An arginine set between a serine and a leucine, a long positive side chain beside a hydrophobic one in the same loop, was the most distinctive residue of the site studied here. The target was a DUF7053 domain-containing protein from Diaporthales, and the sequence used may represent only one domain of it.

Target sequence: MAKDQTLQYTTEVKGNVTAEQAVAALQDHQFFLDTDPNLISSRTDTLPKDGKLHTIPEAVQAIKKGDTRCYEVVDKVPGVALFAKLLPGLGTITNHYQITDTNDGIFVYLQAALGVSQERRWEVVEDKDGLCIVEYVTISCSRLLYESVKGQQDAHWKDVHGQYARKMGGEVGNQYSS

The starting design was a 67-residue helical minibinder: MSKEEKIRELKEKLEETLEKIDEVMDKLEEAKAQGSSPERIQELTQELNFHLRRAGDLNNQIEELMQ

Predicted starting complex, target first:
């Protein structure tokens, strides 16, 4: 399996946006799903099809608010040559999300095709210098796929964070990743 | 076996196959770095292609069951 490295993506949010407004925006699950550029359809599920809820990290469990919600999402197969080679004849794939609200944002687990999974932690950070949204992403997959999956994240994260900044009623400030 | 259990079994097989792909890719990179024969390179490439096809087939079976 590819090395699991936590990626961090930070966007400063300018304007008159409270932490409560920012957390509420992150907790709009349909908005999160709609940021997917390949989305065809989504629906609520009651349980994962393989019968197993993902074990949420202990630190996230300590701040969780309410039950995990499950979603089934139908996507177009990504237009990356490697996915087309590995999935010949498929027009769509089905992704499975488990989303849990936290006191400062959300935690998202994704099960995707070809054994790809991702953990995402979204949090609002506010101090006297301003408000930020921070996204942590851990990708678990074959080394064959890792650079392609990370590349898609790197190509799209700024636009996704920009959509959130505008949804919160603010403007995009400085954006940086590590 | 249940549909849930079959899905889990197929996911395990897919993970094993993806690990084999990683292993063969390591061998192929090592063989290139060492200047191995064209015959050895072709053997590893054929092994890689076998596992790539298997991974795709397993994924398709999982997708079918999850619909």
């Amino acid at each position: 399996m590819a090395k699991d490295q936590t990626l961090q993506y930070t966007t400063e949010v300018k304007g008159n946006v409270t932490a409560e407004q920012a957390v509420a925006a992150l907790q709009d699950h349909q908005f999160f799903l709609d940021t997917d550029p390949n989305l065809i359809s989504s629906r609520t599920d009651t349980l994962p099809k393989d019968g197993k809820l993902h074990t949420i990290p202990e630190a996230v469990q300590a701040i969780k608010k309410g039950d995990t919600r499950c979603y089934e999402v139908v996507d177009k197969v990504p237009g990356v040559a490697l996915f087309a080679k590995l999935l010949p004849g498929l027009g769509t794939i089905t992704n499975h999300y488990q989303i849990t609200d936290t006191n400062d944002g959300i935690f998202v687990y994704l099960q995707a095709a070809l054994g790809v999974s991702q953990e995402r932690r979204w949090e609002v950070v506010e101090d006297k210098d301003g408000l930020c949204i921070v996204e942590y992403v851990t990708i678990s997959c074959s080394r064959l796929l890792y650079e392609s999956v990370k590349g898609q994240q790197d190509a799209h994260w700024k636009d996704v964070h920009g959509q959130y900044a505008r949804k919160m009623g603010g403007e995009v400030g400085n954006q940086y990743s590590s | 076996m249940s549909k849930e259990e079959k899905i889990r079994e197929l996911k395990e097989k897919l993970e094993e196959t993806l690990e084999k792909i990683d292993e063969v890719m390591d061998k192929l990179e090592e063989a290139k770095a060492q200047g191995s024969s064209p015959e050895r390179i072709q053997e590893l490439t054929q092994e890689l292609n076998f596992h790539l096809r298997r991974a795709g087939d397993l994924n398709n079976q999982i997708e079918e069951l999850m619909q």

All structures were predicted, and every change in binding was a model's assessment of those structures, with nothing measured experimentally. Each trial altered the current lead, initially the starting design, and was compared with it.

The first trial, L14W in helix 1 of the binder, was disfavored by the calculation. Tryptophan is much bulkier than leucine and may have been hard to accommodate. However, neither the starting design nor the variant could be placed reliably on the target, so no contact could be held responsible.

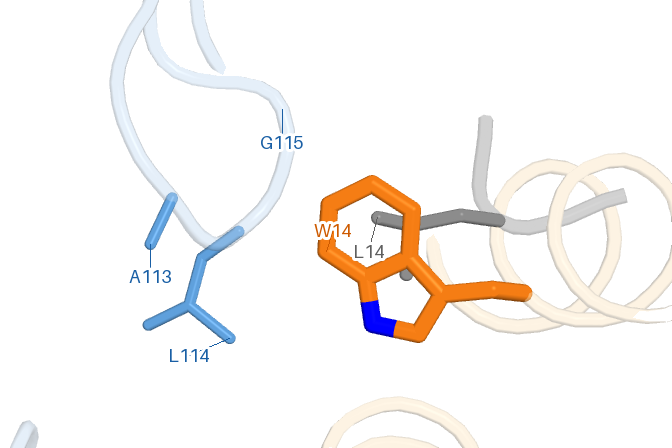
The L14W substitution, with the old side chain in gray, the new one in orange and target residues A113, L114 and G115 in blue. These views use one predicted model apiece and draw its polar contacts as dashes; the text follows the consensus of the predictions, so the two can differ.

Trial 2 combined I21Y in helix 1 with N60M in helix 2, and the variant was predicted to bind worse. A branched aliphatic side chain became aromatic, and a polar amide became a flexible hydrophobic group. The binding mode remained uncertain, and the two effects could not be separated.

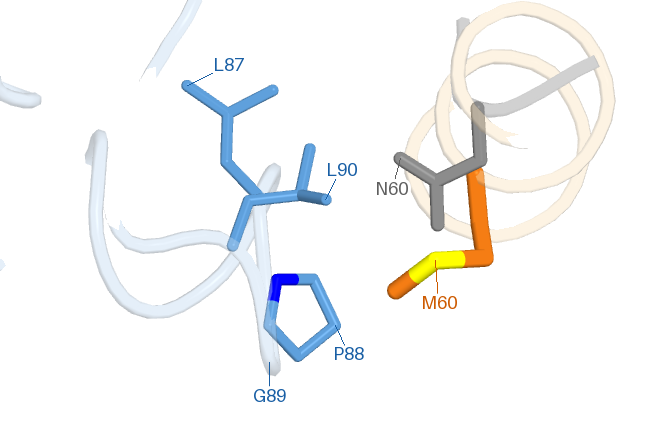
The N60M substitution with target residues L87, P88, G89 and L90.

In trial 3, I7L in helix 1 and E63M in helix 2 were together disfavored. The first moved a branch within a hydrophobic side chain, while the second removed a negative charge. Without a dependable model of either complex, the result had no structural explanation.

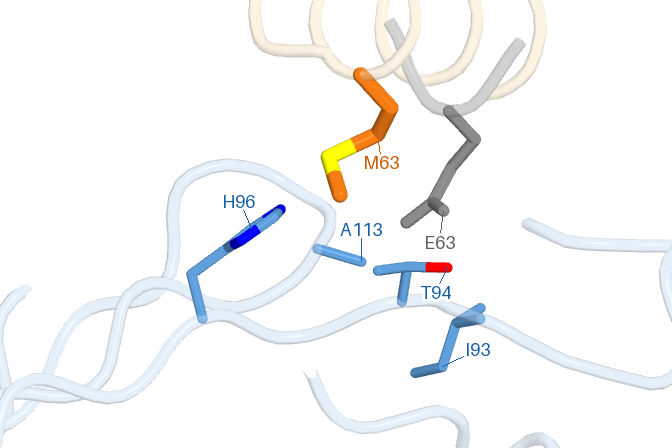
The E63M substitution with target residues I93, T94, H96 and A113.

E63K alone, in trial 4, also lowered predicted binding. Both variants lacking this glutamate had thus fared worse, which might suggest that its charge was useful, although the binder's position was still too uncertain to identify a partner.

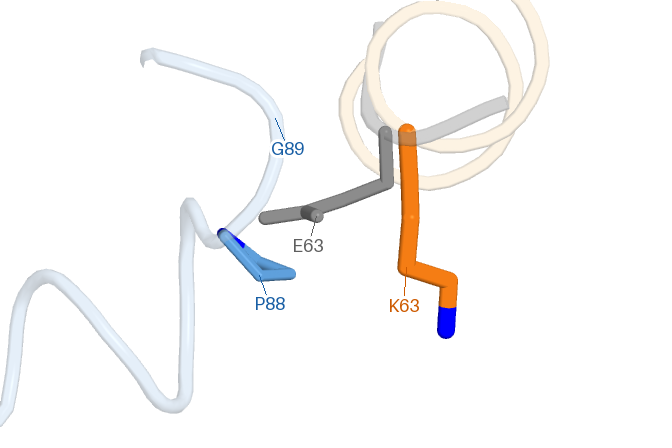
E63K with target residues P88 and G89, the old binder superimposed on the new pose.

Trial 5 introduced L14K, and the calculation again preferred the starting design, which remained the current lead. No reliable contacts were available. Since both a large aromatic and a charged residue were disfavored here, a moderately sized hydrophobic side chain plausibly suited the position.

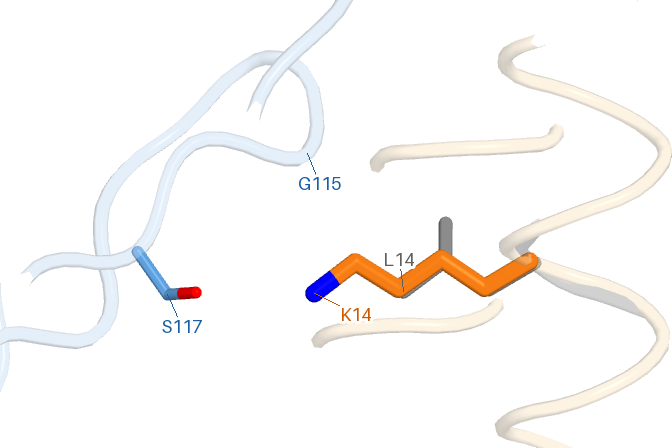
L14K with target residues G115 and S117, the old binder overlaid on the new pose.

Trial 6 paired E19D in helix 1 with Q67R at the binder's C-terminus, and the design was predicted to bind far better. The complex could now be modelled with confidence. Binder R67 formed a backbone hydrogen bond with target K49, while D19, shorter than glutamate but equally charged, only grazed target M1 and S142. With no trustworthy earlier contacts for comparison, the gain could not be assigned to either substitution. Both were carried forward.

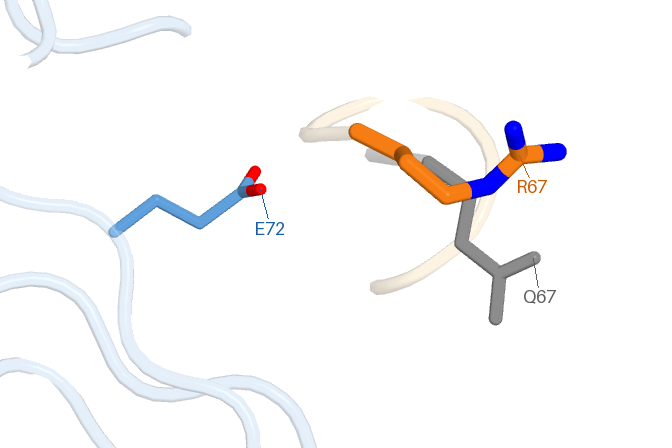
The Q67R substitution with target residue E72.

E15I in helix 1, tested in trial 7, left predicted binding essentially unchanged and was not retained. Glutamate and isoleucine both lay against target M1. In this design, the aliphatic part of the glutamate apparently served about as well as a wholly hydrophobic side chain.

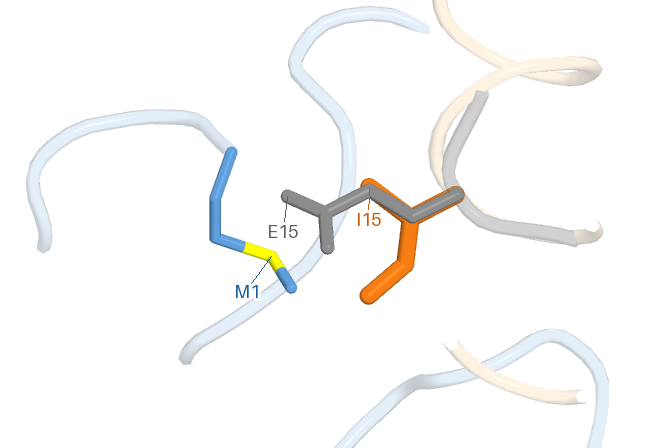
The E15I substitution with target residue M1.

Trial 8 placed I21N and D26L in helix 1, a combination the calculation disfavored. Binder I21 had rested against target L144, which the polar asparagine scarcely reached. Binder D26 had formed a salt bridge with R143, the target's loop arginine, whereas leucine offered only packing. Binder D22 also lost its salt bridge to R143, instead hydrogen bonding to target S142 and the R143 backbone. These new bonds seemingly did not compensate for the lost hydrophobic contact and charge pairing.

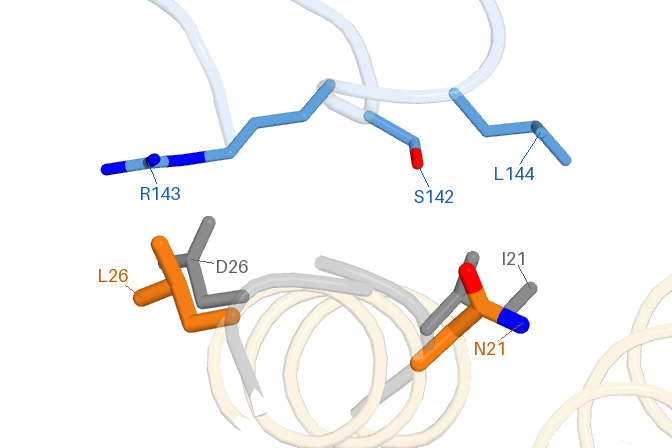
I21N and D26L with target residues S142, R143 and L144, the old binder superimposed on the new pose.

In trial 9, E4P in helix 1 and L52F in helix 2 were strongly favored by the calculation. Binder L52 had contacted target L86, and phenylalanine extended this contact to L82 and K85 of the same target helix. Binder P4 sat against target D50 and G51, as the glutamate had. The aromatic ring probably covered more nonpolar surface, while proline, often tolerated in the first turn of a helix, removed a negative charge beside the acidic D50. Either could have contributed, and the double variant became the current lead.

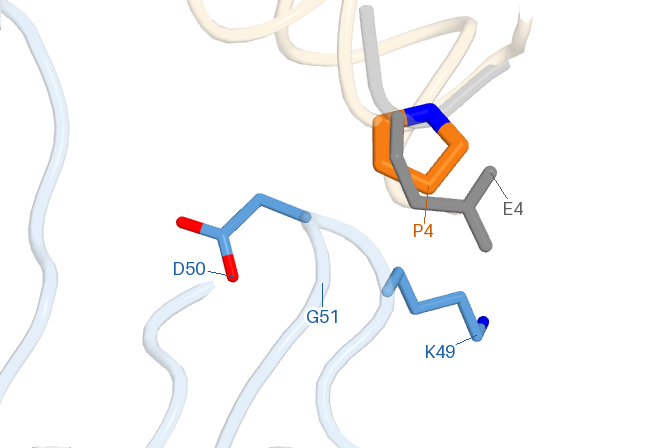
The E4P substitution with target residues K49, D50 and G51.

With R8Y and I21F, both in helix 1, the design of trial 10 was predicted to bind far worse. Binder R8 had hydrogen bonded to the backbone of target D50, but tyrosine only brushed target K52. Binder F21 still met target L144. Elsewhere, binder P4 lost contact with target D50 and G51, and binder L18 with target L86, although binder D22 gained hydrogen bonds to target S142 and R143. Changes so widely spread suggested that the helix had shifted, whether through the lost arginine, the added bulk at position 21 or both.

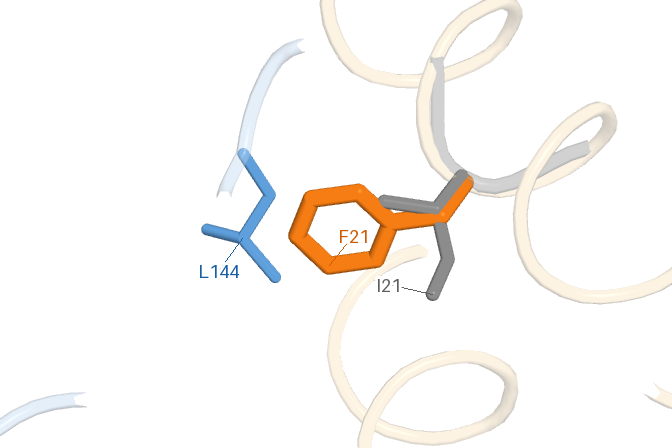
I21F with target residue L144, the old binder overlaid on the new pose.

Trial 11, comprising K11R and D19H in helix 1, was disfavored. Arginine preserved the lysine's salt bridge to target D50 and added a contact with target Q111, while histidine gave up the aspartate's marginal contact with target S142. These changes did not readily explain the outcome, though removing a negative charge near target R143 may have mattered.

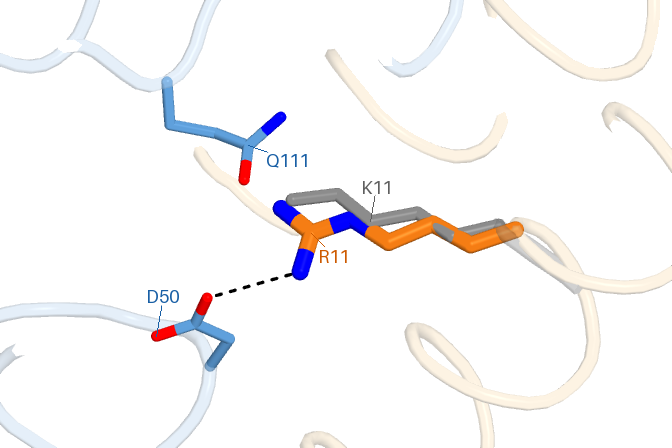
The K11R substitution with target residues D50 and Q111.

L14T, in trial 12, weakened predicted binding. Threonine still touched target L114, as leucine had, and there were additional contacts: binder L18 reached L114, and binder E63 hydrogen bonded to target T94. Threonine is smaller, more polar and less suited to a helix, which may have outweighed these additions. Taken with the tryptophan and lysine variants, the result pointed to leucine as a good match in both size and hydrophobicity.

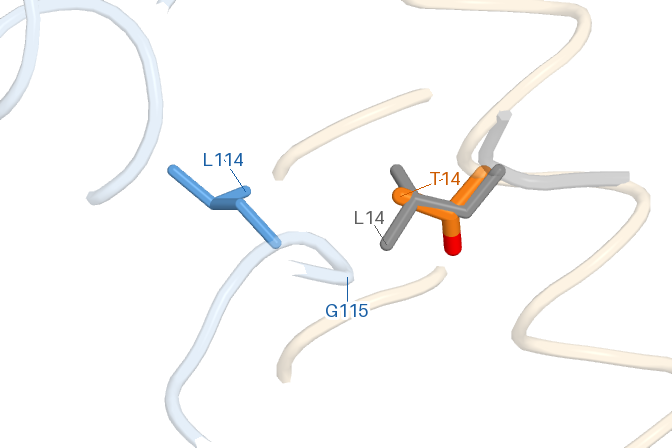
The L14T substitution with target residues L114 and G115.

Trial 13 introduced D22Y in helix 1, and the variant was predicted to bind better. The aspartate had formed a salt bridge with target R143 and contacted target L144, and tyrosine lay against both. R143 now paired with binder D19 and E23, while the salt bridge from binder K11 to target D50 and the hydrogen bond from binder R67 to target K49 disappeared. The likely advantage was that the ring gave the arginine and leucine a broad packing surface while neighboring acids took over the charge pairing. D22Y joined the current lead.

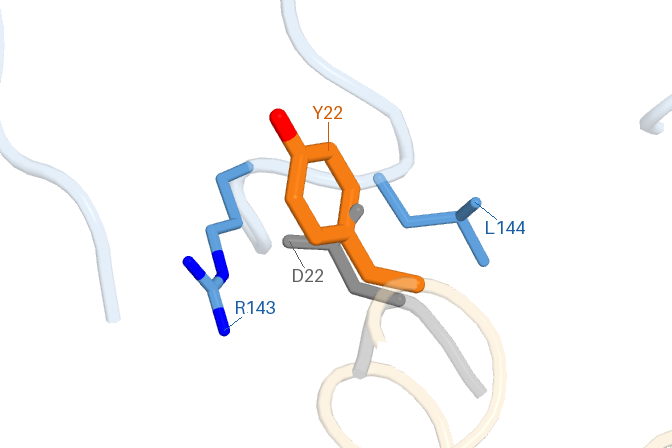
The D22Y substitution with target residues R143 and L144.

The calculation was indifferent to E23D in trial 14, so the glutamate stayed. Both acids formed a salt bridge from helix 1 to target R143, suggesting that this pairing could accommodate a difference of one methylene group.

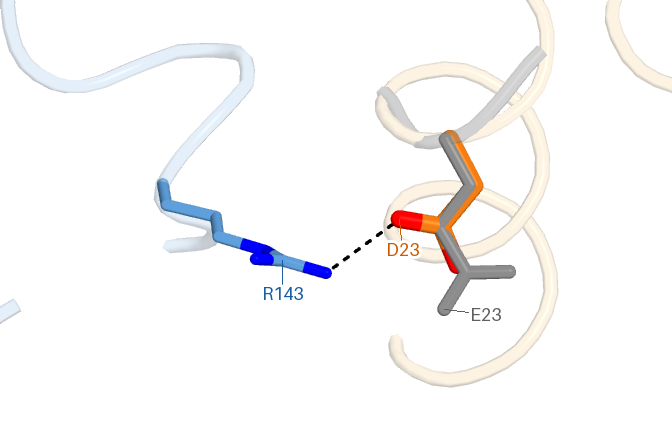
The E23D substitution with target residue R143.

Trial 15 combined E15I with Q46D in helix 2 and was strongly disfavored. In the current lead, binder E15 hydrogen bonded to the backbone of target M1 as well as lying against that residue, and isoleucine kept only the packing. Binder P4 also lost target G51, and binder D19 lost its salt bridge to target R143. Neither residue at binder position 46 had a persistent target contact. E15I had been neutral in an earlier lead that lacked the hydrogen bond, so its cost may have depended on context. Aspartate is also a poor helix former, however, and Q46D could not be excluded as the cause.

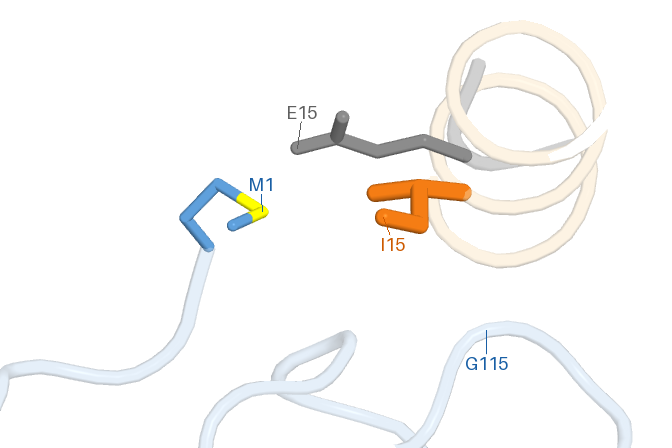
The E15I substitution with target residues M1 and G115.

In trial 16, E29N in helix 1 made no appreciable difference to predicted binding and was not kept. Neither side chain engaged the target consistently, and a new contact between binder M66 and target K49 brought no evident benefit.

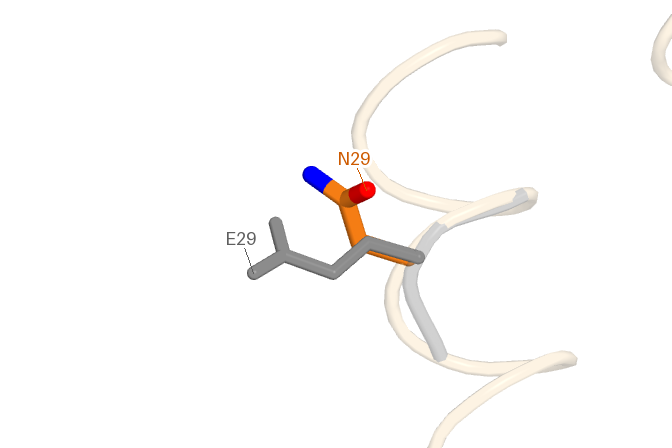
The E29N substitution, with no target residue near enough to be drawn.

E29N together with F52Y, in trial 17, was predicted to bind about as well as the current lead, and neither was adopted. Binder position 29 again lacked a stable partner, and binder M66 again reached target K49. Tyrosine kept the contacts with target K85 and L86 but lost that with L82. An aromatic ring with a hydroxyl therefore seemed tolerable here, without offering an advantage.

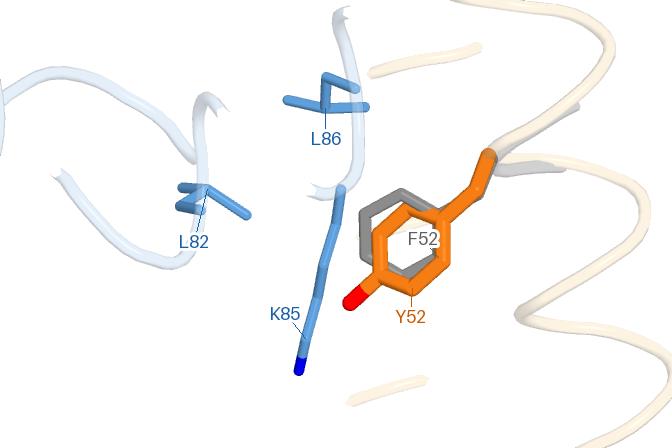
The F52Y substitution with target residues L82, K85 and L86.

The best design overall was that of trial 13, carrying E4P, E19D, D22Y, L52F and Q67R. It had a confidently modelled interface and was predicted to bind far better than the starting design.

Final sequence: MSKPEKIRELKEKLEETLDKIYEVMDKLEEAKAQGSSPERIQELTQELNFHFRRAGDLNNQIEELMR

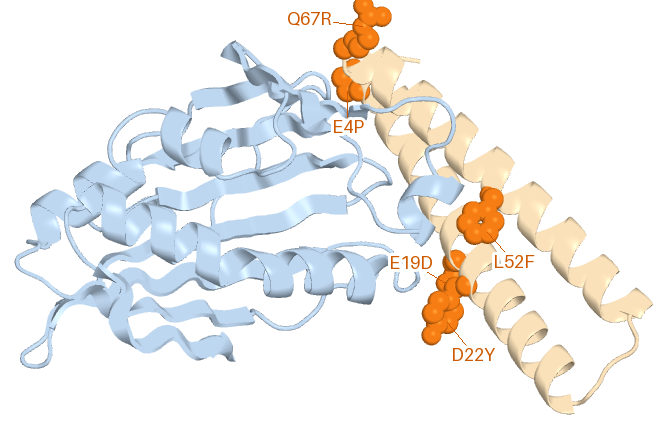
The whole final complex, with the target in pale blue, the binder in pale orange and the side chains that differ from the start as orange spheres.

Overall, the predictions favored a binder that met the target's R143 and L144 with both packing and charge. An aromatic side chain at binder position 22, the only gain isolated by a single substitution, was flanked by acids at 19 and 23, with either acid acceptable at 23. Aliphatic binder residues continued this face of helix 1, with I21 against target L144, L18 against target L86, S142 and L144, and L14 against target L114. Binder E15 hydrogen bonded to the backbone of target M1, and the uncharged binder residues P4 and I7 lay beside target D50. On helix 2, the favored designs presented an aromatic ring at position 52 to the target helix bearing L82, K85 and L86. Binder N59 hydrogen bonded to the backbone of target L114 and binder M66 contacted target H96, although these positions, like 18, were never varied.

The predictions argued against replacing binder L14 with a much larger, charged or small polar residue. With less certainty, because the substitutions came in pairs, they also argued against polar or aromatic residues at binder position 21, against removing the binder's acids at 19 and 26, and against giving up the hydrogen bonds that binder R8 and E15 had made to the target backbone.